The surface covered by this nanobody was a mostly helical patch on a bacterial DUF3791 domain-containing protein, where acidic side chains lay beside aromatic and aliphatic ones. All structures and binding outcomes described here came from computation, and none from experiment.

Target sequence: MGSKYTYHGIDITLDVYEKICSVVELMAEKENKTFDECYFLFSSSEVYELLQNEESLMWSESAEYLLDEYYRRQEPILA

Starting nanobody sequence: QVQLQESGGGLVQAGGSLRLSCAASGTTLSGYSMGWYRQAPGKQREWVAGIAPKGETNYADFVKGRFTISRDNAKNTVFLQMNSLKPEDTAVYYCNRVVAGLLEDEGPWGKGTQVTVSS

Modelled complex:
């Protein structure tokens, strides 16, 4: 497997993948939803995109912070 | 009011295929992530597949490789192509928006379409 994410010469690929999983697991627990549904929701978000941008340093934040950021950025749902 | 109408279900033998459709009225689906859910008797409704406004998709593990979700925004319609069907896929299938939140079971839900897979 080649490195997919590198930050200043350091391979952070596992760090990014583990963070994604941690956020999705936390969301699944909080919402009582499956991992796959929550991954679908998270993977469509701006926070997910930032997490994959090595220079954003979002991969270094806690899963709780990232999930809070995800919810903060949600648009209101129209009835 | 938002209304969702599922169709395309039926009785099929194991290994067969069905194509489900979801038509919406009272709202435009193009801006929403849409999904298919299913509910077998005595079980909770479970997420099957989702499709984002830009076309990204994901699937529950139990249907990966067998089901394909798609959308036609011009027709305000979402589809579920179901191949290699198994008796375990027997359920009423529903479409809805896929949204984040702490509350489950927020409406509106359609009547669903019955899929029955015989062995």
């Amino acid at each position: 497997m080649g490195s997919k994410y590198t930050y200043h010469g350091i391979d952070i690929t596992l760090d990014v993948y583990e963070k994604i999983c941690s956020v999705v697991e936390l969301m699944a627990e909080k919402e009582n939803k499956t991992f796959d549904e929550c991954y679908f929701l998270f993977s469509s978000s701006e926070v997910y995109e930032l997490l994959q941008n090595e220079e954003s340093l979002m991969w270094s934040e806690s899963a709780e912070y990232l999930l809070d950021e995800y919810y903060r950025r949600q648009e209101p749902i129209l009835a | 009011q938002v209304q969702l109408q599922e169709s395309g279900g039926g009785l099929v033998q194991a290994g067969g295929s069905l194509r489900l459709s979801c038509a919406a009225s009272g709202t435009t689906l193009s801006g929403y992530s849409m999904g298919w859910y299913r509910q077998a008797p005595g079980k909770q409704r479970e997420w099957v597949a989702g499709i984002a406004p830009k076309g990204e998709t994901n699937y529950a593990d139990f249907v990966k490789g067998r089901f394909t979700i798609s959308r036609d925004n011009a027709k305000n319609t979402v589809f579920l192509q179901m191949n290699s069907l198994k008796p375990e896929d027997t359920a009423v299938y529903y479409c809805n928006r896929v949204v984040a939140g702490l509350l489950e079971d927020e409406g509106p839900w359609g009547k669903g379409t019955q899929v029955t897979v015989s062995s």

Residues are numbered sequentially along each chain, without an antibody numbering scheme. In the starting model, the target's Phe40 was surrounded by the binder's Ser33 (CDR1), Trp47 (framework), Ala52 and Asn58 (CDR2), and Val98 (CDR3). The framework also formed hydrogen bonds to target Asp36 and Glu37, while the CDR3 backbone bonded to target Glu31 and Lys33. Each design was made from the baseline, meaning the best sequence so far, and compared with it.

## Design 1: Gly101Val

With Gly101Val in CDR3, computed binding went up. Glycine had offered only a backbone hydrogen bond to target Glu31; valine kept that bond and also packed against the residue. Nearby, binder Leu102 gained a backbone bond to the same glutamate, and Leu103 settled against target Tyr71.

Farther away, binder Tyr37 gained packing, while Ala52, Asn58 and Val99 gave up contacts. Glycine is very flexible, so adding a side chain may have steadied the loop. This design became the baseline.

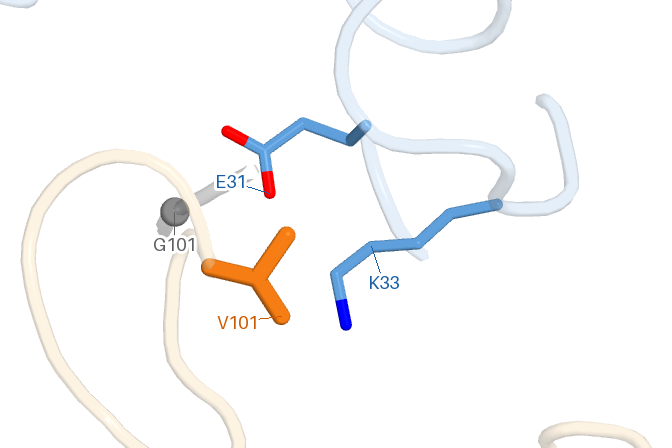
Gly101Val is shown beside target Glu31 and Lys33, with the old residue in gray, the new side chain in orange and target residues in blue. Only one of the repeated predictions is pictured each time, with dashes for its possible hydrogen bonds; the discussion ignores those that don't recur across predictions.

## Design 2: Val99Trp and Leu102Ile

The CDR3 pair Val99Trp and Leu102Ile was predicted to be severely damaging. In the baseline, the backbone of Val99 bonded to target Lys33, and Leu102 rested on target Lys30, Glu31 and Tyr71. The variant could not be placed reliably on the target. Tryptophan's bulk or isoleucine's branching near the backbone might have disturbed the loop, but their effects could not be separated. Neither was kept.

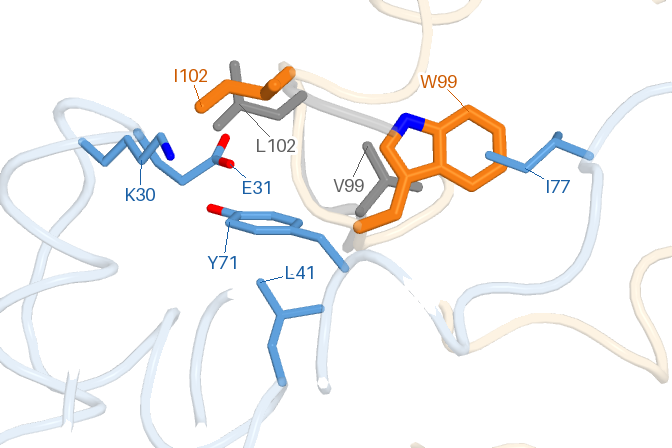
Val99Trp and Leu102Ile appear with target Lys30, Glu31, Leu41, Tyr71 and Ile77.

## Design 3: Asn58Asp

Asn58Asp, in CDR2, underperformed in silico by a wide margin. Asparagine had lain against target Tyr39 and Phe40, whereas aspartate yielded no trustworthy bound model. The two side chains are nearly the same shape, which suggested charge as the cause: a carboxylate is costly to bury against aromatic rings, and target Asp36 nearby could have repelled it. The baseline stood.

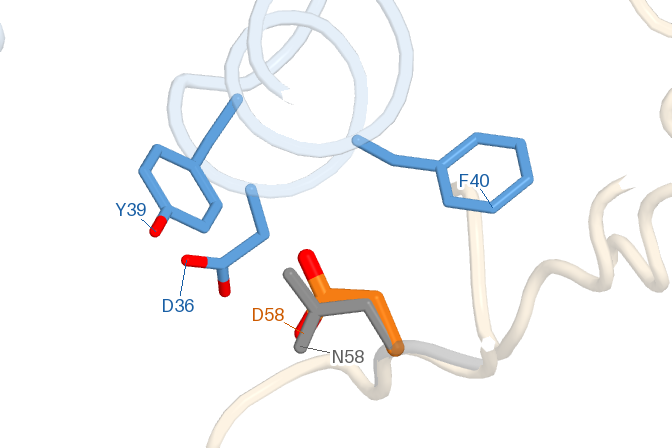
Asn58Asp is laid onto the earlier design's pose, near target Asp36, Tyr39 and Phe40.

## Design 4: Leu102Asp

Leu102Asp in CDR3 was inferior by the score. Leucine had packed against target Lys30, Glu31 and Tyr71 and bonded to Glu31 through its backbone; aspartate merely grazed that glutamate. A short, charged side chain was probably a poor partner for an aromatic ring and the hydrocarbon stems of lysine and glutamate. Binder Ala52 regained its contact with target Phe40, but this did not compensate, and the mutation was dropped.

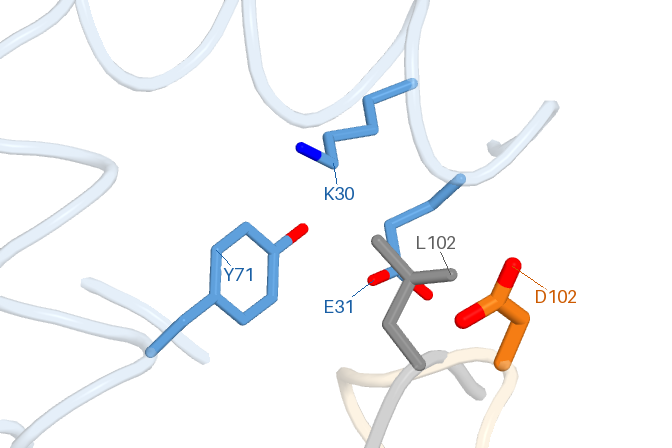
Leu102Asp is drawn with target Lys30, Glu31 and Tyr71.

## Design 5: Ala100Asn and Leu103Ser

When Ala100Asn and Leu103Ser entered CDR3 together, computed binding went down. Asparagine packed against target Tyr71, which alanine had only brushed, but serine largely lost leucine's hold on target Tyr71 and Gln74.

Binder Tyr37 also lost its packing on target Glu37, and Leu102 its backbone bond to target Glu31, although Asn58 recovered a bond to the backbone of target Asp36. The loss of nonpolar surface at position 103 may have outweighed the gains. The pair was not carried forward.

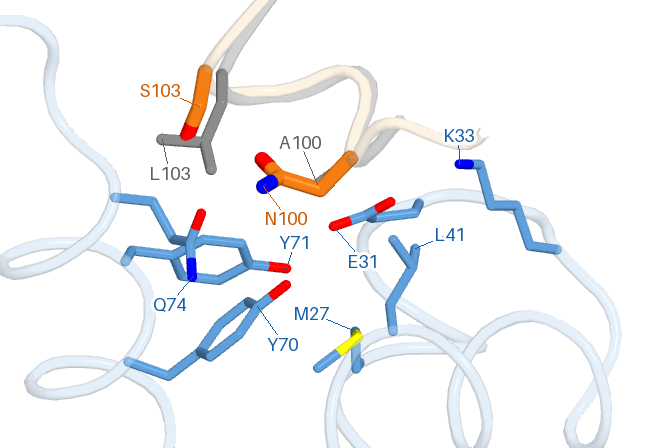
Ala100Asn and Leu103Ser are shown among target residues including Glu31, Tyr70, Tyr71 and Gln74.

## Design 6: Ala100Asn

Ala100Asn alone outperformed the baseline in silico. Alanine had sat loosely among target Met27, Glu31, Lys33, Leu41, Tyr70 and Tyr71. Asparagine hydrogen-bonded to Glu31 and Tyr70 and packed against both, as well as Tyr71. Its amide, able to donate and accept hydrogen bonds, appeared well suited to this underfilled, partly polar site.

Binder Ala52 and Val101 gained packing on target Phe40 and Lys33, respectively, while Leu102 lost its backbone bond. Because design 5 differed only by Leu103Ser, the comparison identified that serine as the liability. Asn100 joined Val101 in the baseline.

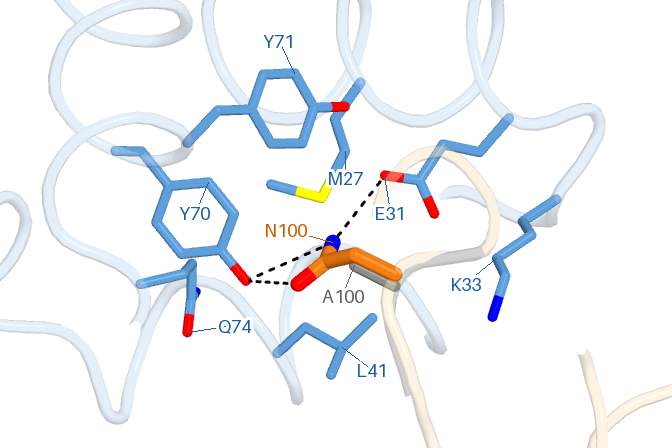
Ala100Asn is shown with target Met27, Glu31, Lys33, Leu41, Tyr70, Tyr71 and Gln74.

## Design 7: Glu56Leu and Leu103Glu

Combining Glu56Leu in CDR2 with Leu103Glu in CDR3 was predicted to be damaging. Leu56 packed against target Ser43 and Ser44, where glutamate had made little contact. Glu103, however, lost target Tyr71 and scarcely reached Gln74.

Binder Asn100 also let go of target Glu31, and Tyr37 lost packing, though Asn58 bonded to the target backbone again. The contacts pointed toward a loosened CDR3, but neither mutation was tested alone. Both were discarded.

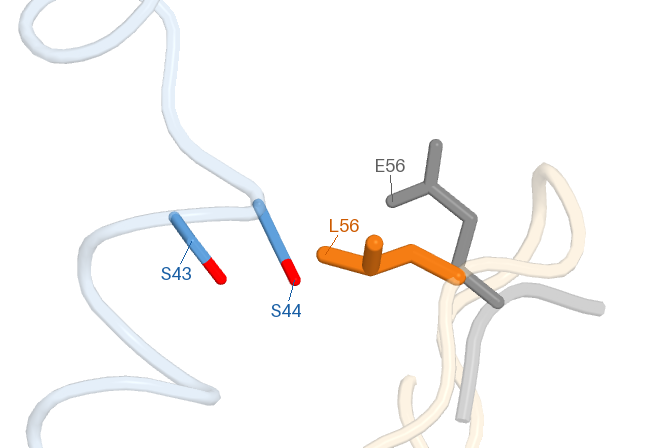
Glu56Leu appears beside target Ser43 and Ser44.

## Design 8: Asn58Gly and Glu106Pro

Asn58Gly in CDR2, together with Glu106Pro in CDR3, was superior by the score. The contacts did not explain why: glycine kept only a trace of asparagine's packing on target Phe40, and position 106 had no lasting target contact before or after.

Proline might have stiffened the loop or helped by removing a negative charge, and glycine might have relieved crowding. Neither could be credited individually, and both passed into the new baseline.

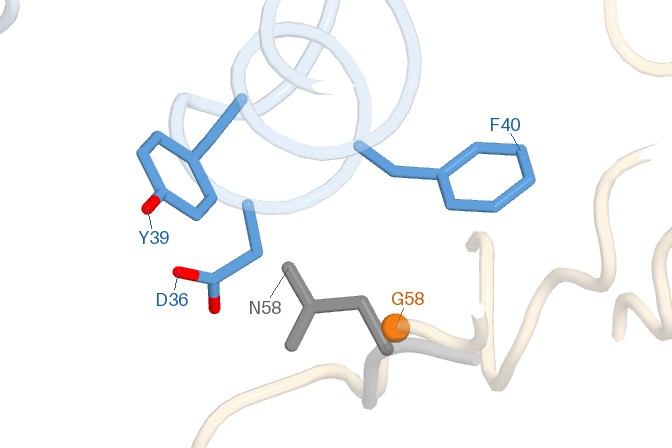
Asn58Gly is drawn near target Asp36, Tyr39 and Phe40.

## Design 9: Ser33Ala

Ser33Ala in CDR1 was predicted to be tolerated, with no clear gain. Alanine leaned on target Phe40 just as serine had, suggesting that the hydroxyl contributed little and that either small side chain would serve. The baseline retained serine.

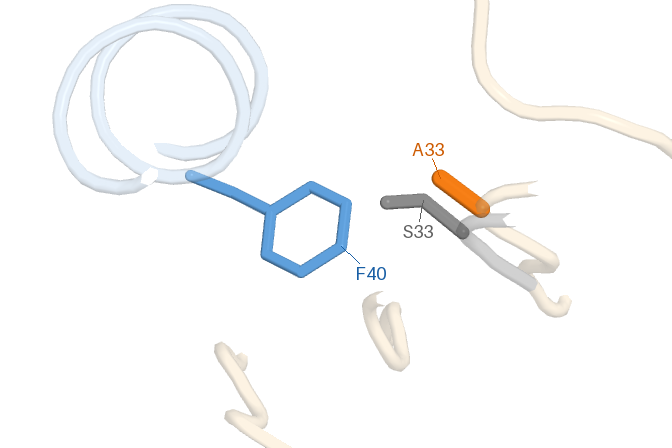
Ser33Ala is shown next to target Phe40.

## Design 10: Glu56Asn

After Glu56Asn in CDR2, computed binding stayed about level. Glutamate had only skimmed target Phe40 and Ser44, whereas asparagine formed a hydrogen bond to Ser44. A bond at the rim of an interface often just replaces one to water, which may be why this one brought no clear benefit. The mutation was not adopted.

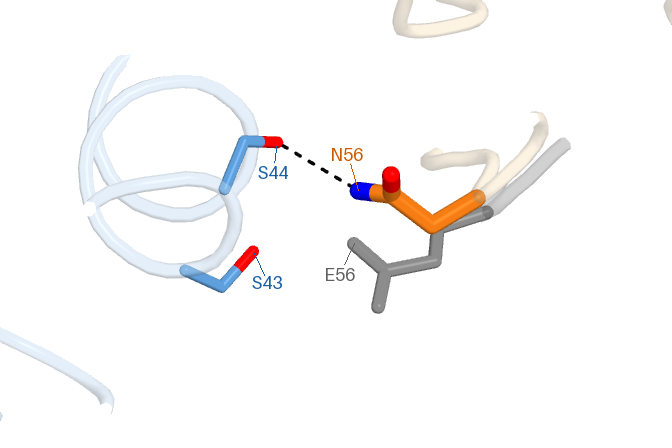
Glu56Asn appears with target Ser43 and Ser44.

## Design 11: Thr57Asn and Leu103Glu

Thr57Asn in CDR2 and Leu103Glu in CDR3 sent computed binding sharply down. Position 57 made only glancing contact with target Phe40 in either form. Glu103 lost leucine's packing on target Tyr71 and Gln74, binder Asn100 came away from target Glu31, and Val101 from target Lys33.

The resemblance to design 7 suggested that Leu103 supported the neighboring loop residues, although a cost from Thr57Asn could not be excluded. The baseline was unchanged.

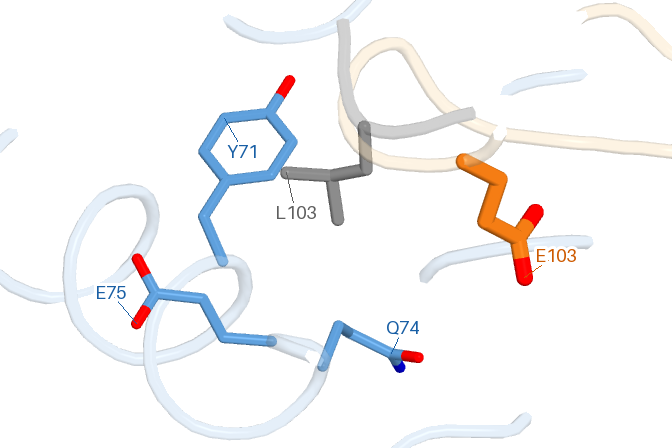
Leu103Glu is drawn with target Tyr71, Gln74 and Glu75.

## Design 12: Gly31Ser

By the score, Gly31Ser in the binder's CDR1 was on a par with the baseline. Neither glycine nor serine engaged the target consistently, so the added hydroxyl had no evident partner across the interface. Glycine stayed.

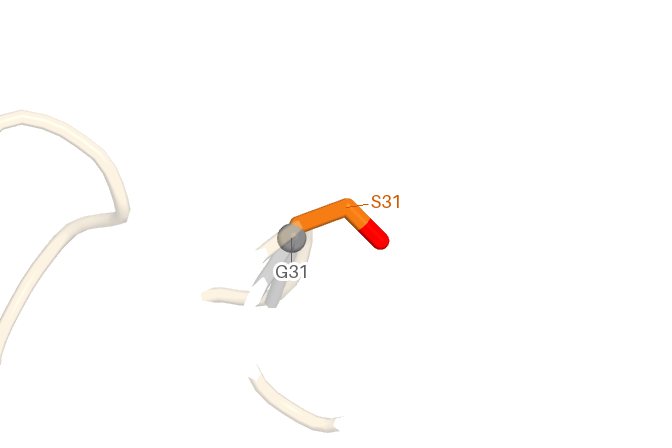
Gly31Ser is shown with no target residue close enough to draw.

## Design 13: Gly50Lys

Gly50Lys in CDR2 was far inferior by the score. Glycine had lightly touched target Phe40, and with lysine no dependable binding orientation emerged. A positive charge might seem attractive near target Asp36 and Glu37, but a side chain must fit before its charge can help. There was probably too little room beside the phenylalanine ring, and the mutation was rejected.

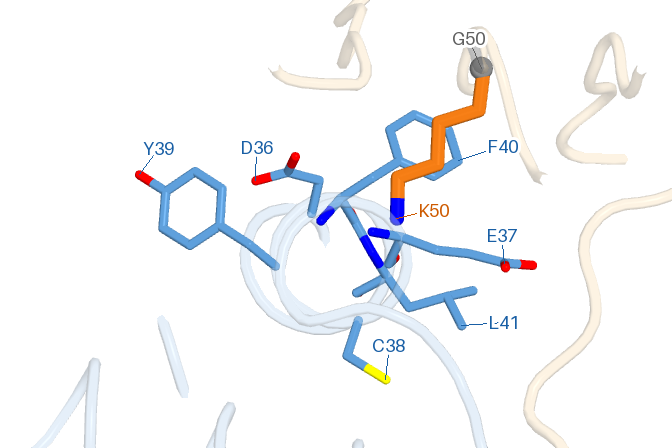
Gly50Lys is overlaid on the earlier design's pose, with target residues Asp36 through Leu41.

## Design 14: Gly31Ser and Glu56Asn

Gly31Ser and Glu56Asn together roughly matched the baseline in silico. Each behaved as it had alone: binder Ser31 found no steady partner, and Asn56 turned a faint contact with target Ser44 into a hydrogen bond. Combining two neutral mutations revealed no hidden benefit, and neither was retained.

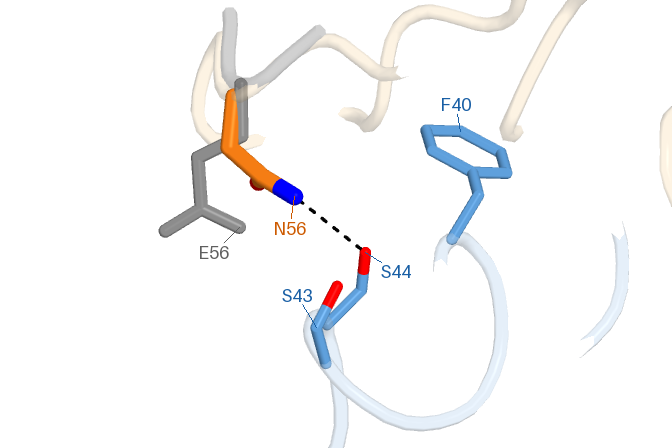
Glu56Asn is shown with target Phe40, Ser43 and Ser44.

## Design 15: Thr28Ile

Thr28Ile in CDR1 left computed binding essentially unchanged. Both residues lay away from the target, so isoleucine's extra nonpolar surface presumably had nothing to cover. Threonine remained in the baseline.

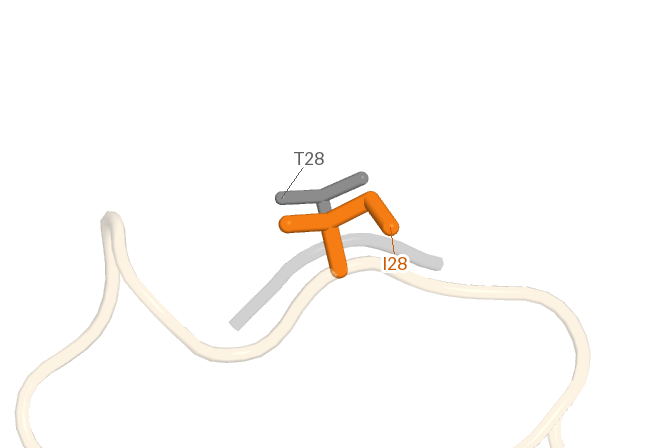
Thr28Ile appears without target residues, as none lay near enough to draw.

## Design 16: Val101Ser

In CDR3, Val101Ser was predicted to be tolerated, finishing about even with the baseline. Serine preserved the backbone bond to target Glu31 and exchanged valine's packing on Glu31 and Lys33 for a side-chain hydrogen bond to the glutamate. Binder Tyr37 lost its packing on target Glu37.

The polar contact seemed to offset the lost nonpolar ones. Read alongside design 1, this suggested that the position benefited from a small side chain engaging the glutamate in either way. Valine was kept.

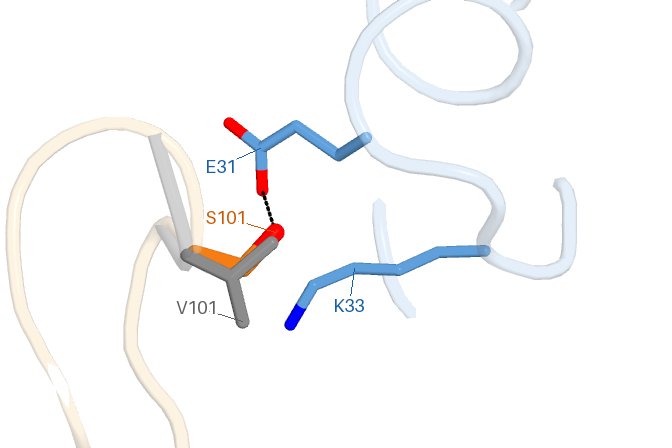
Val101Ser is drawn beside target Glu31 and Lys33.

## Design 17: Gly50Asp and Glu56Trp

The CDR2 mutations Gly50Asp and Glu56Trp heavily underperformed in silico. Both original residues had made only slight contact around target Phe40, and the variant gave no credible complex.

Designs with either charge at position 50 had now fared badly, consistent with a shortage of space. Repulsion from the target's acidic residues or the bulk of Trp56 could also have contributed. The pair was set aside.

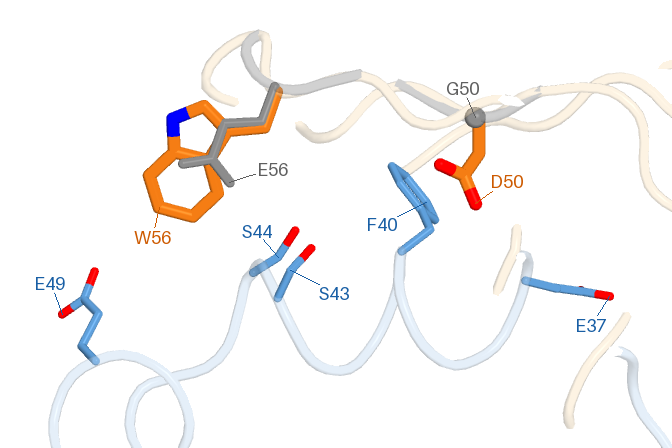
Gly50Asp and Glu56Trp are placed on the earlier design's pose, near target Glu37, Phe40, Ser43, Ser44 and Glu49.

## Design 18: Ala52Gly

With Ala52Gly in CDR2, computed binding held roughly steady. Removing the methyl group reduced packing on target Phe40 to a light touch. That contact had come and gone in earlier designs and was probably a minor contributor. Alanine was retained.

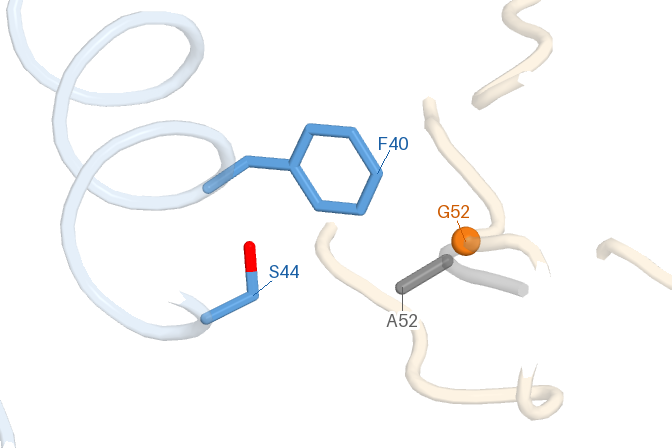
Ala52Gly is shown near target Phe40 and Ser44.

## The resulting nanobody

Design 8 was the best overall, carrying Asn58Gly, Ala100Asn, Gly101Val and Glu106Pro. Its computed binding was far above that of the starting nanobody, and its interface was predicted with confidence.

Final sequence: QVQLQESGGGLVQAGGSLRLSCAASGTTLSGYSMGWYRQAPGKQREWVAGIAPKGETGYADFVKGRFTISRDNAKNTVFLQMNSLKPEDTAVYYCNRVVNVLLEDPGPWGKGTQVTVSS

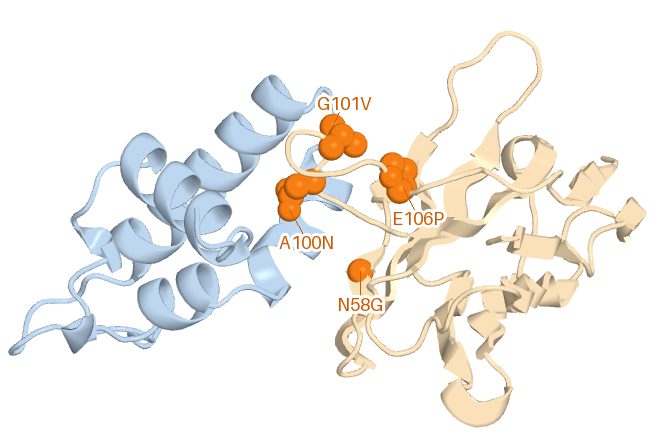
The whole final complex is shown with the target in pale blue, the binder in pale orange and side chains that differ from the start as orange spheres.

## What the predictions favored

Two neighboring areas carried the modelled interface. The first centered on target Phe40, which was covered by binder Ser33, Trp47, Ala52 and Val98, while Tyr37 and the backbone of Asp61 bonded to target Glu37 and Asp36, respectively. The framework residues and Val98 were never mutated, so their importance rested on contacts alone. Around this ring, the predictions favored small, uncharged residues: serine or alanine at binder position 33, glycine at 50, and alanine or glycine at 52. Glycine at 58 was favored in combination with proline at 106, the only way either was tested.

In the second area, CDR3 met target Lys30, Glu31, Lys33, Tyr70, Tyr71 and Gln74. Here the predictions favored asparagine at binder position 100, which in the final model hydrogen-bonded to target Glu31, Tyr70 and Gln74. They accepted valine or serine at 101 and preferred leucines at 102 and 103 against the target's Tyr71.

Mutations at binder positions 28 and 31, and an added hydrogen bond from 56, offered little. The predictions argued against a charged or bulky residue at 50, aspartate at 58, the pairing of Trp99 with Ile102, and polar or acidic replacements for the two CDR3 leucines.